Designing a nanobody against a Solitalea RES superfamily protein

The target is a RES superfamily protein from Solitalea, or possibly one domain of it.

Target sequence: MNIYRISRNPVINNASVEGRWNLGGSYVKYASESRALACMENLVHMGGILPSADYYLLTIELPANYSCLVLKEDQLPKNWRTNLYYTRRLGDDWYEANESLILQVPSCVMSDEYNFLIHAKHEQFQQVRFKTTPFAFDFRVF

Starting nanobody sequence: QVQLVETGGGLVQPGGSLRLSCTASGFSSRIILMTWYRQAPGKQRELVAVIFSVGNSTNYTDSVRGRFTISRDNTKNMVYLQMNSLKPEDTAVYYCNVNGNTSWGQGTQVTVSS

Co-folded model of the target and the binder:
Amino acid sequence: MNIYRISRNPVINNASVEGRWNLGGSYVKYASESRALACMENLVHMGGILPSADYYLLTIELPANYSCLVLKEDQLPKNWRTNLYYTRRLGDDWYEANESLILQVPSCVMSDEYNFLIHAKHEQFQQVRFKTTPFAFDFRVF
Amino acid sequence: QVQLVETGGGLVQPGGSLRLSCTASGFSSRIILMTWYRQAPGKQRELVAVIFSVGNSTNYTDSVRGRFTISRDNTKNMVYLQMNSLKPEDTAVYYCNVNGNTSWGQGTQVTVSS
């Protein structure tokens, strides 16, 4: 199964800054179920300004038997999109438990679509493969 | 490997109460979430209630909110569903789940009829 990350840094095994579902310093990276969602997840933070930096598309191949914890939107508190303390704590519980390679979470950007947190300290991470290709945003979306 | 055994179902009149239990075995450690689902004949399995590791926070589908209470006993690896003010619409087979596992138990039948 393939998941997709668009970023300036094509590395998935180092520590990350704090995100919606993780504390700072955790060894997790975010990817999306589709290239289009990965693009949208970047665009919402760009303020309508075409970036001058180089970006990369990471096509990330998960092992066929990858372990995953799925959080569904109907399980979460209705205010989960704005309650970052809650989502960070829940994600950190998953990270510290280290029982699955993937935490699959609802996208805050696109209803009924998912993002994936990849646990770089999980034993199955050694089976994760990825390739990096140059990525350019279409200027018309800015 | 993961075994889920649901008990406590039965036949009750509208307005009655039941307490469901689920014993989970064959998993190794921290439970992030425990969930009750139900499936009525000819319908898809639907979420009823969830309890999370974060502060034992809970959530419910709207049709049961205020009537059902999910709880857990970590010392026995059990999750419970207290069902009060039961309605005919609550008639279904009830299933528990741990951490979104793909294995399912046989469930327990709840029938609410006048």

The site is largely helical. The target's L69, L71, L76, Y86 and L90 offer hydrophobic surface, Q75 offers hydrogen bonds, and D93 and E99 supply negative charge. The nanobody meets it with framework residues as well as its binding loops, the CDRs. Numbering runs sequentially along each chain and follows no antibody scheme.

All structures and outcomes here are a structural model's predictions, plausible but untested by experiment. Each design makes one or more swaps in the baseline, the best nanobody so far.

1. Q: What does F52Q, in CDR2, do to the starting nanobody? A: It scores far below the baseline. The binder's F52 rests against the target's Q75, L76 and L90, and with glutamine there the model finds no reliable binding arrangement. A flexible polar amide is probably a poor substitute for a ring beside two leucines.

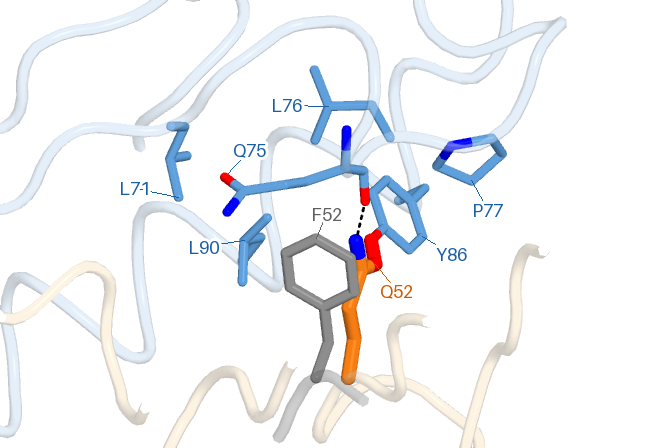
F52Q near the target's Q75, L76 and L90, with the old side chain in gray, the new one in orange and target residues in blue. Throughout, dashed lines are the polar contacts of just the one model drawn; some don't hold up in repeat predictions, and the text doesn't count them.

2. Q: How does F52Y fare at the same position? A: This swap is predicted to be harmful. Tyrosine keeps the ring's contacts and adds a hydrogen bond to the backbone of target Q75. However, binder Y37 loses its own bond to Q75, and binder L33 and L47 lose some packing. Fitting in the hydroxyl may shift the interface at a cost that gains elsewhere do not repay.

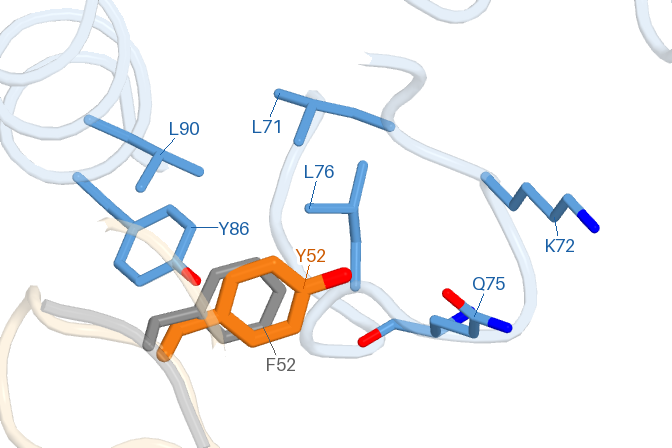
F52Y beside the target's Q75, L76 and L90.

3. Q: What if F52Y comes with S29G in CDR1 and V54P in CDR2? A: The design falls far below the baseline. It cannot be placed on the target with confidence. Glycine removes the hydroxyl that bonds to target E99, while proline constrains the loop where valine meets target Y86, R89 and L90. F52Y is unfavorable alone, but the further damage cannot be assigned to one swap.

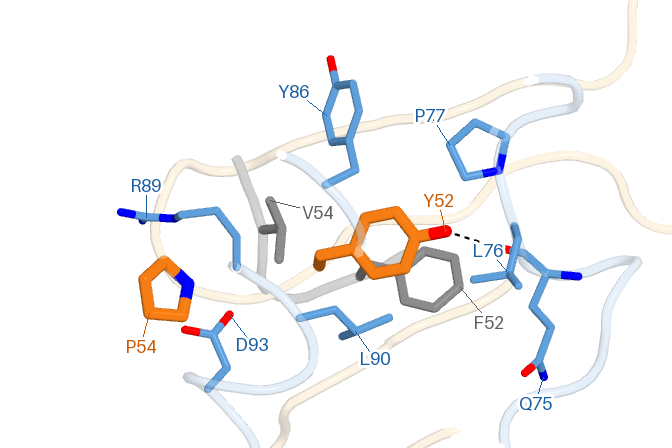
F52Y and V54P with the target's Q75, Y86, R89 and L90.

4. Q: What follows from S28D in CDR1 with S53V and S57D in CDR2? A: Together they are predicted to be very harmful. In the baseline, binder S53 and S57 hydrogen-bond to target D93 and Y86, respectively; the variant has no dependable pose. Valine's side chain cannot make such a bond, and the aspartates bring negative charge toward an acidic site. Either could contribute.

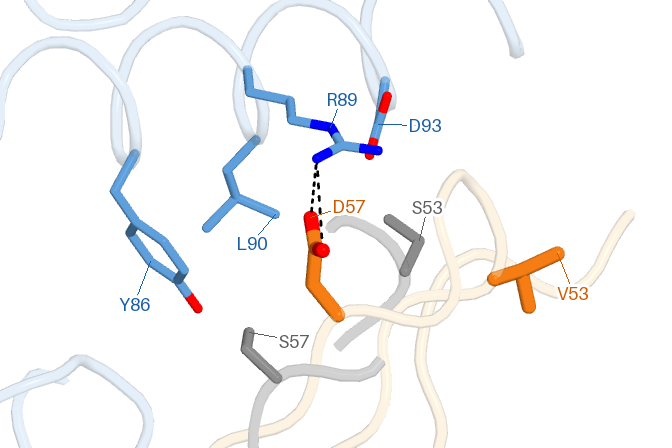
S57D and S53V near the target's Y86, R89 and D93.

5. Q: How does G100Y, in CDR3, compare? A: It scores below the baseline. Glycine only grazes target L69, whereas tyrosine lies against L69 and V70 and hydrogen-bonds to Q75. Meanwhile, binder Y37 loses its bond to Q75, and binder L33 and L47 give up some packing. The large ring may win its contacts by displacing others.

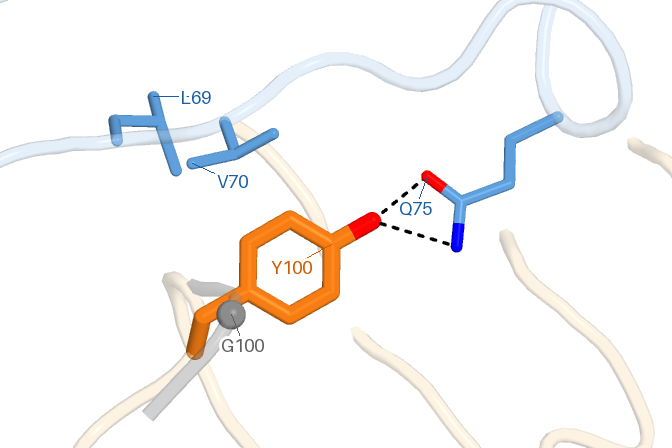
G100Y beside the target's L69, V70 and Q75.

6. Q: What does G100N do in that same spot? A: It scores far above the baseline. Asparagine hydrogen-bonds to the target's V70 backbone and to Q75, and binder Y37 keeps its bond. Some contacts go, including the salt bridge from binder D62 to target K78. A compact amide seems to suit this stretch of strand better than glycine or a bulky ring. G100N is carried forward.

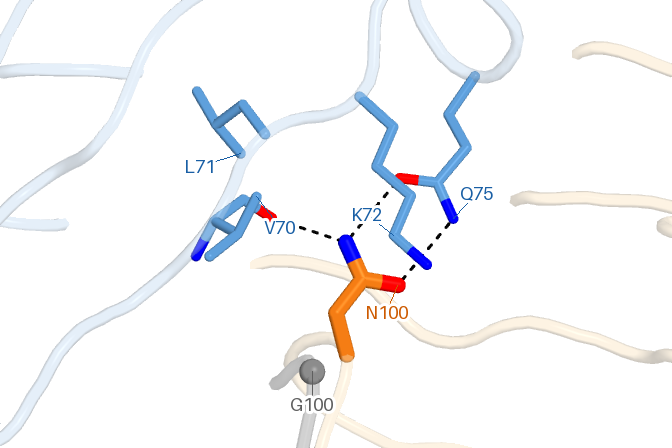
G100N with the target's V70, L71, K72 and Q75.

7. Q: What is the effect of N59F, in CDR2? A: The prediction is that it does great harm. Binder N59 hydrogen-bonds to the backbone of target L76, which a phenyl ring cannot do, and the variant settles into no convincing pose. This piece of target backbone probably needs a polar partner.

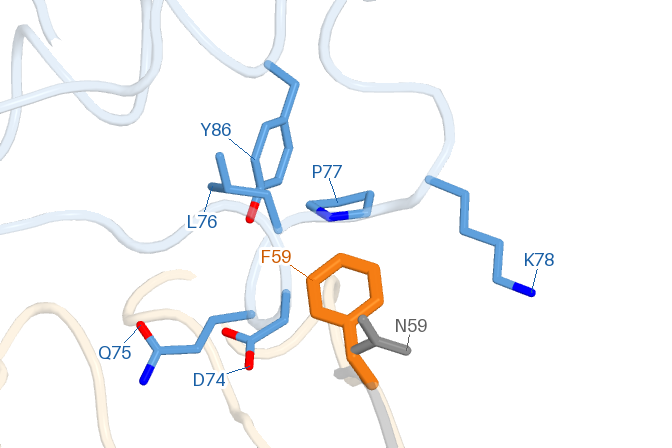
N59F laid onto the earlier design's pose, near the target's D74, Q75 and L76.

8. Q: How does the nanobody respond to S53R, in CDR2? A: The swap is predicted to be helpful. Serine's hydrogen bond to target D93 becomes a salt bridge, with the long arginine also lying against that residue. Binder R30 gains a bond to the D93 backbone, and binder V54 now touches D93 too. Matching this negative charge is the likely benefit. S53R joins G100N in the baseline.

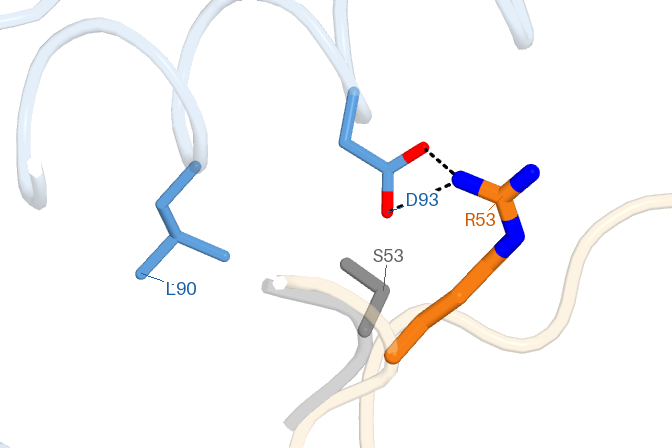
S53R beside the target's L90 and D93.

9. Q: What about S29R and R30N in CDR1, with N99W in CDR3? A: This design scores far below the baseline. Binder R30 has a salt bridge to target D93 and leans on E96 and A97; asparagine merely brushes E99. The new R29 finds no lasting partner, and W99 meets target L69 as N99 already does. Losing R30 is a plausible cause, though no design isolates it.

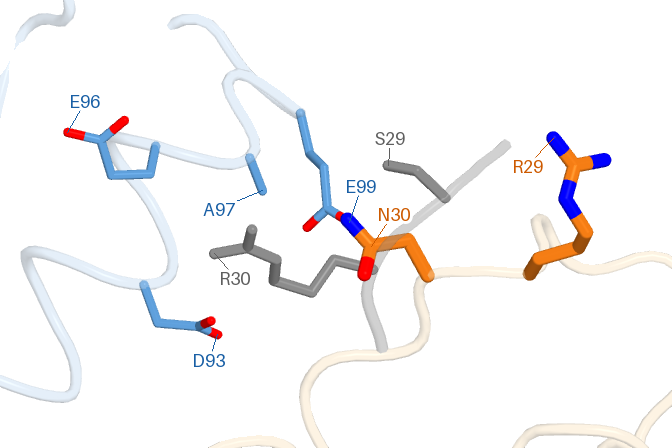
R30N and S29R near the target's D93, E96, A97 and E99.

10. Q: Where do S28D, F52Y and V54N together leave the design? A: Far below the baseline. Binder position 28 loses its hydrogen bond to target E99, and N54 only skims R89 and D93, where valine sits snugly. Y52 again bonds to the target's Q75 backbone, but binder R30 loses its salt bridge to D93. Charge repulsion, weaker packing and the tyrosine may all play a part.

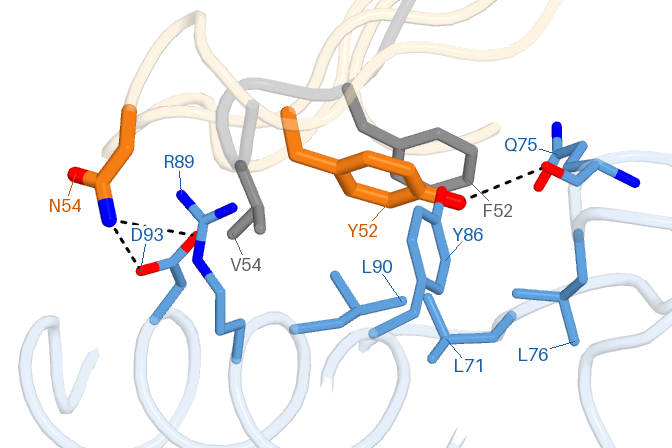
F52Y and V54N with the target's Q75, R89, L90 and D93.

11. Q: What happens with F52R, in CDR2? A: It is predicted to be very harmful. The ring's packing against target Q75, L76 and L90 gives way to a complex too uncertain to interpret. Arginine suits neighboring position 53, but here it would probably have to bury its charge among leucines.

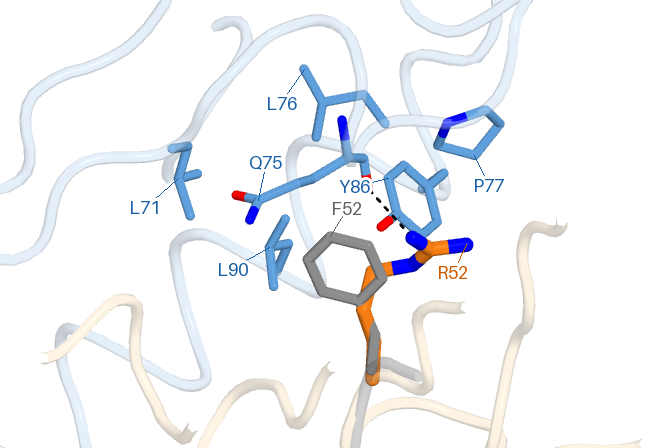
F52R near the target's Q75, L76 and L90.

12. Q: And S28R, in CDR1? A: It scores about level with the baseline and is not kept. Serine hydrogen-bonds to target E99, while arginine hardly reaches it, and hydrogen bonds from binder R30 and S57 also drop out. No new salt bridge forms, which suggests that an opposite charge needs the right geometry to help.

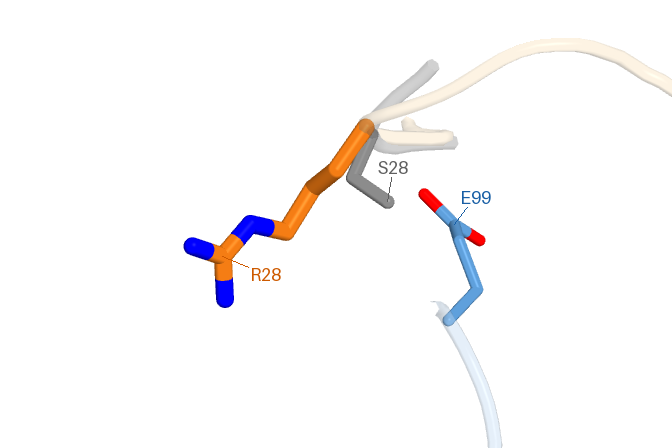
S28R with the target's E99.

13. Q: What comes of S29N in CDR1 with V50N and S57Y in CDR2? A: The set is predicted to be harmless, with no clear gain. Binder N29 has no stable contact, N50 adds a hydrogen bond to the target's Q75 backbone, and Y57 trades serine's bond to target Y86 for packing against L76, P77 and Y86. The added contacts do not explain the unchanged result. The baseline stays.

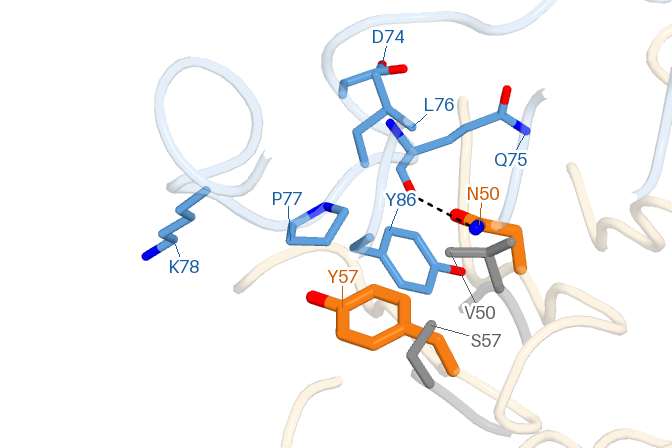
S57Y and V50N near the target's Q75, L76, P77 and Y86.

14. Q: How does N59F fare now that the baseline carries S53R? A: Again it scores far below the baseline. Asparagine bonds to the backbone of target D74 and L76, whereas phenylalanine makes only glancing contact with D74, Q75 and L76. The ring apparently offers little in return for the lost hydrogen bonds.

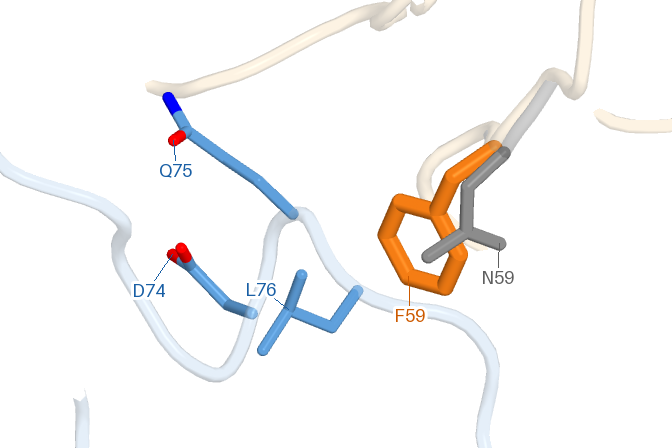
N59F beside the target's D74, Q75 and L76.

15. Q: What does L33H, in CDR1, bring? A: A large drop below the baseline. Binder L33 only lightly touches target L69, L71 and Q75, yet histidine leaves no trustworthy pose. Such faint contacts do not explain the size of the loss, although a rigid polar ring may fit badly beside the leucines.

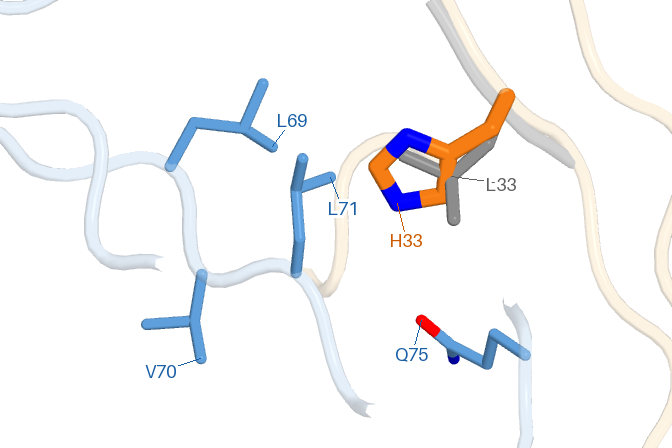
L33H laid onto the earlier design's pose, near the target's L69, L71 and Q75.

16. Q: What is the result of S28T and S29G in CDR1 with S57I in CDR2? A: The design scores above the baseline. Isoleucine packs against target Y86 in place of serine's hydrogen bond. Binder T28 loses the bond to target E99 and G29 stays marginal, but binder R30 gains a backbone bond to E99. Hydrophobic packing or a more pliable CDR1 could be responsible; the swaps are not separated. All three are kept.

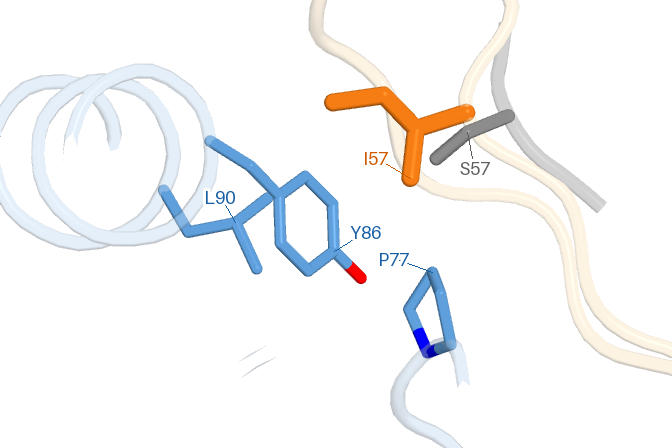
S57I with the target's P77, Y86 and L90.

Design 16 is the best overall. It carries S28T, S29G, S53R, S57I and G100N, scores far above the starting nanobody, and has a confidently predicted interface.

Final sequence: QVQLVETGGGLVQPGGSLRLSCTASGFTGRIILMTWYRQAPGKQRELVAVIFRVGNITNYTDSVRGRFTISRDNTKNMVYLQMNSLKPEDTAVYYCNVNNNTSWGQGTQVTVSS

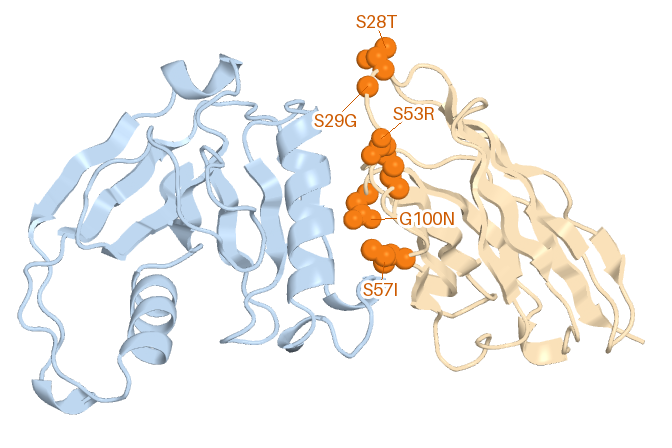
The final complex, with the target in pale blue, the binder in pale orange and side chains that differ from the start as orange spheres.

What does this target want from a binder? The predictions favor hydrophobic side chains across its hydrophobic surface: binder F52 and V54 against target L90, I32 against L69 and W94, and leucine retained at 33. They favor arginines at binder positions 30 and 53, both paired with target D93. They also favor compact amides where target backbone is available, with binder N59 bonding to D74 and L76, and N100 to V70. Target Q75 is a hub, met by binder Y37, L47, V50, F52 and N100.

Binder positions 28, 29 and 57 appear more forgiving, with isoleucine or tyrosine at 57 accommodated against target Y86 in combined swaps. The predictions argue against glutamine, arginine or even tyrosine at 52, phenylalanine at 59, tyrosine at 100 and histidine at 33. Designs that add aspartates or replace R30 or V54 also fare poorly, though always with other swaps present. Overall, the model favors side chains that match the local chemistry and size while preserving the main contacts around target Q75 and D93.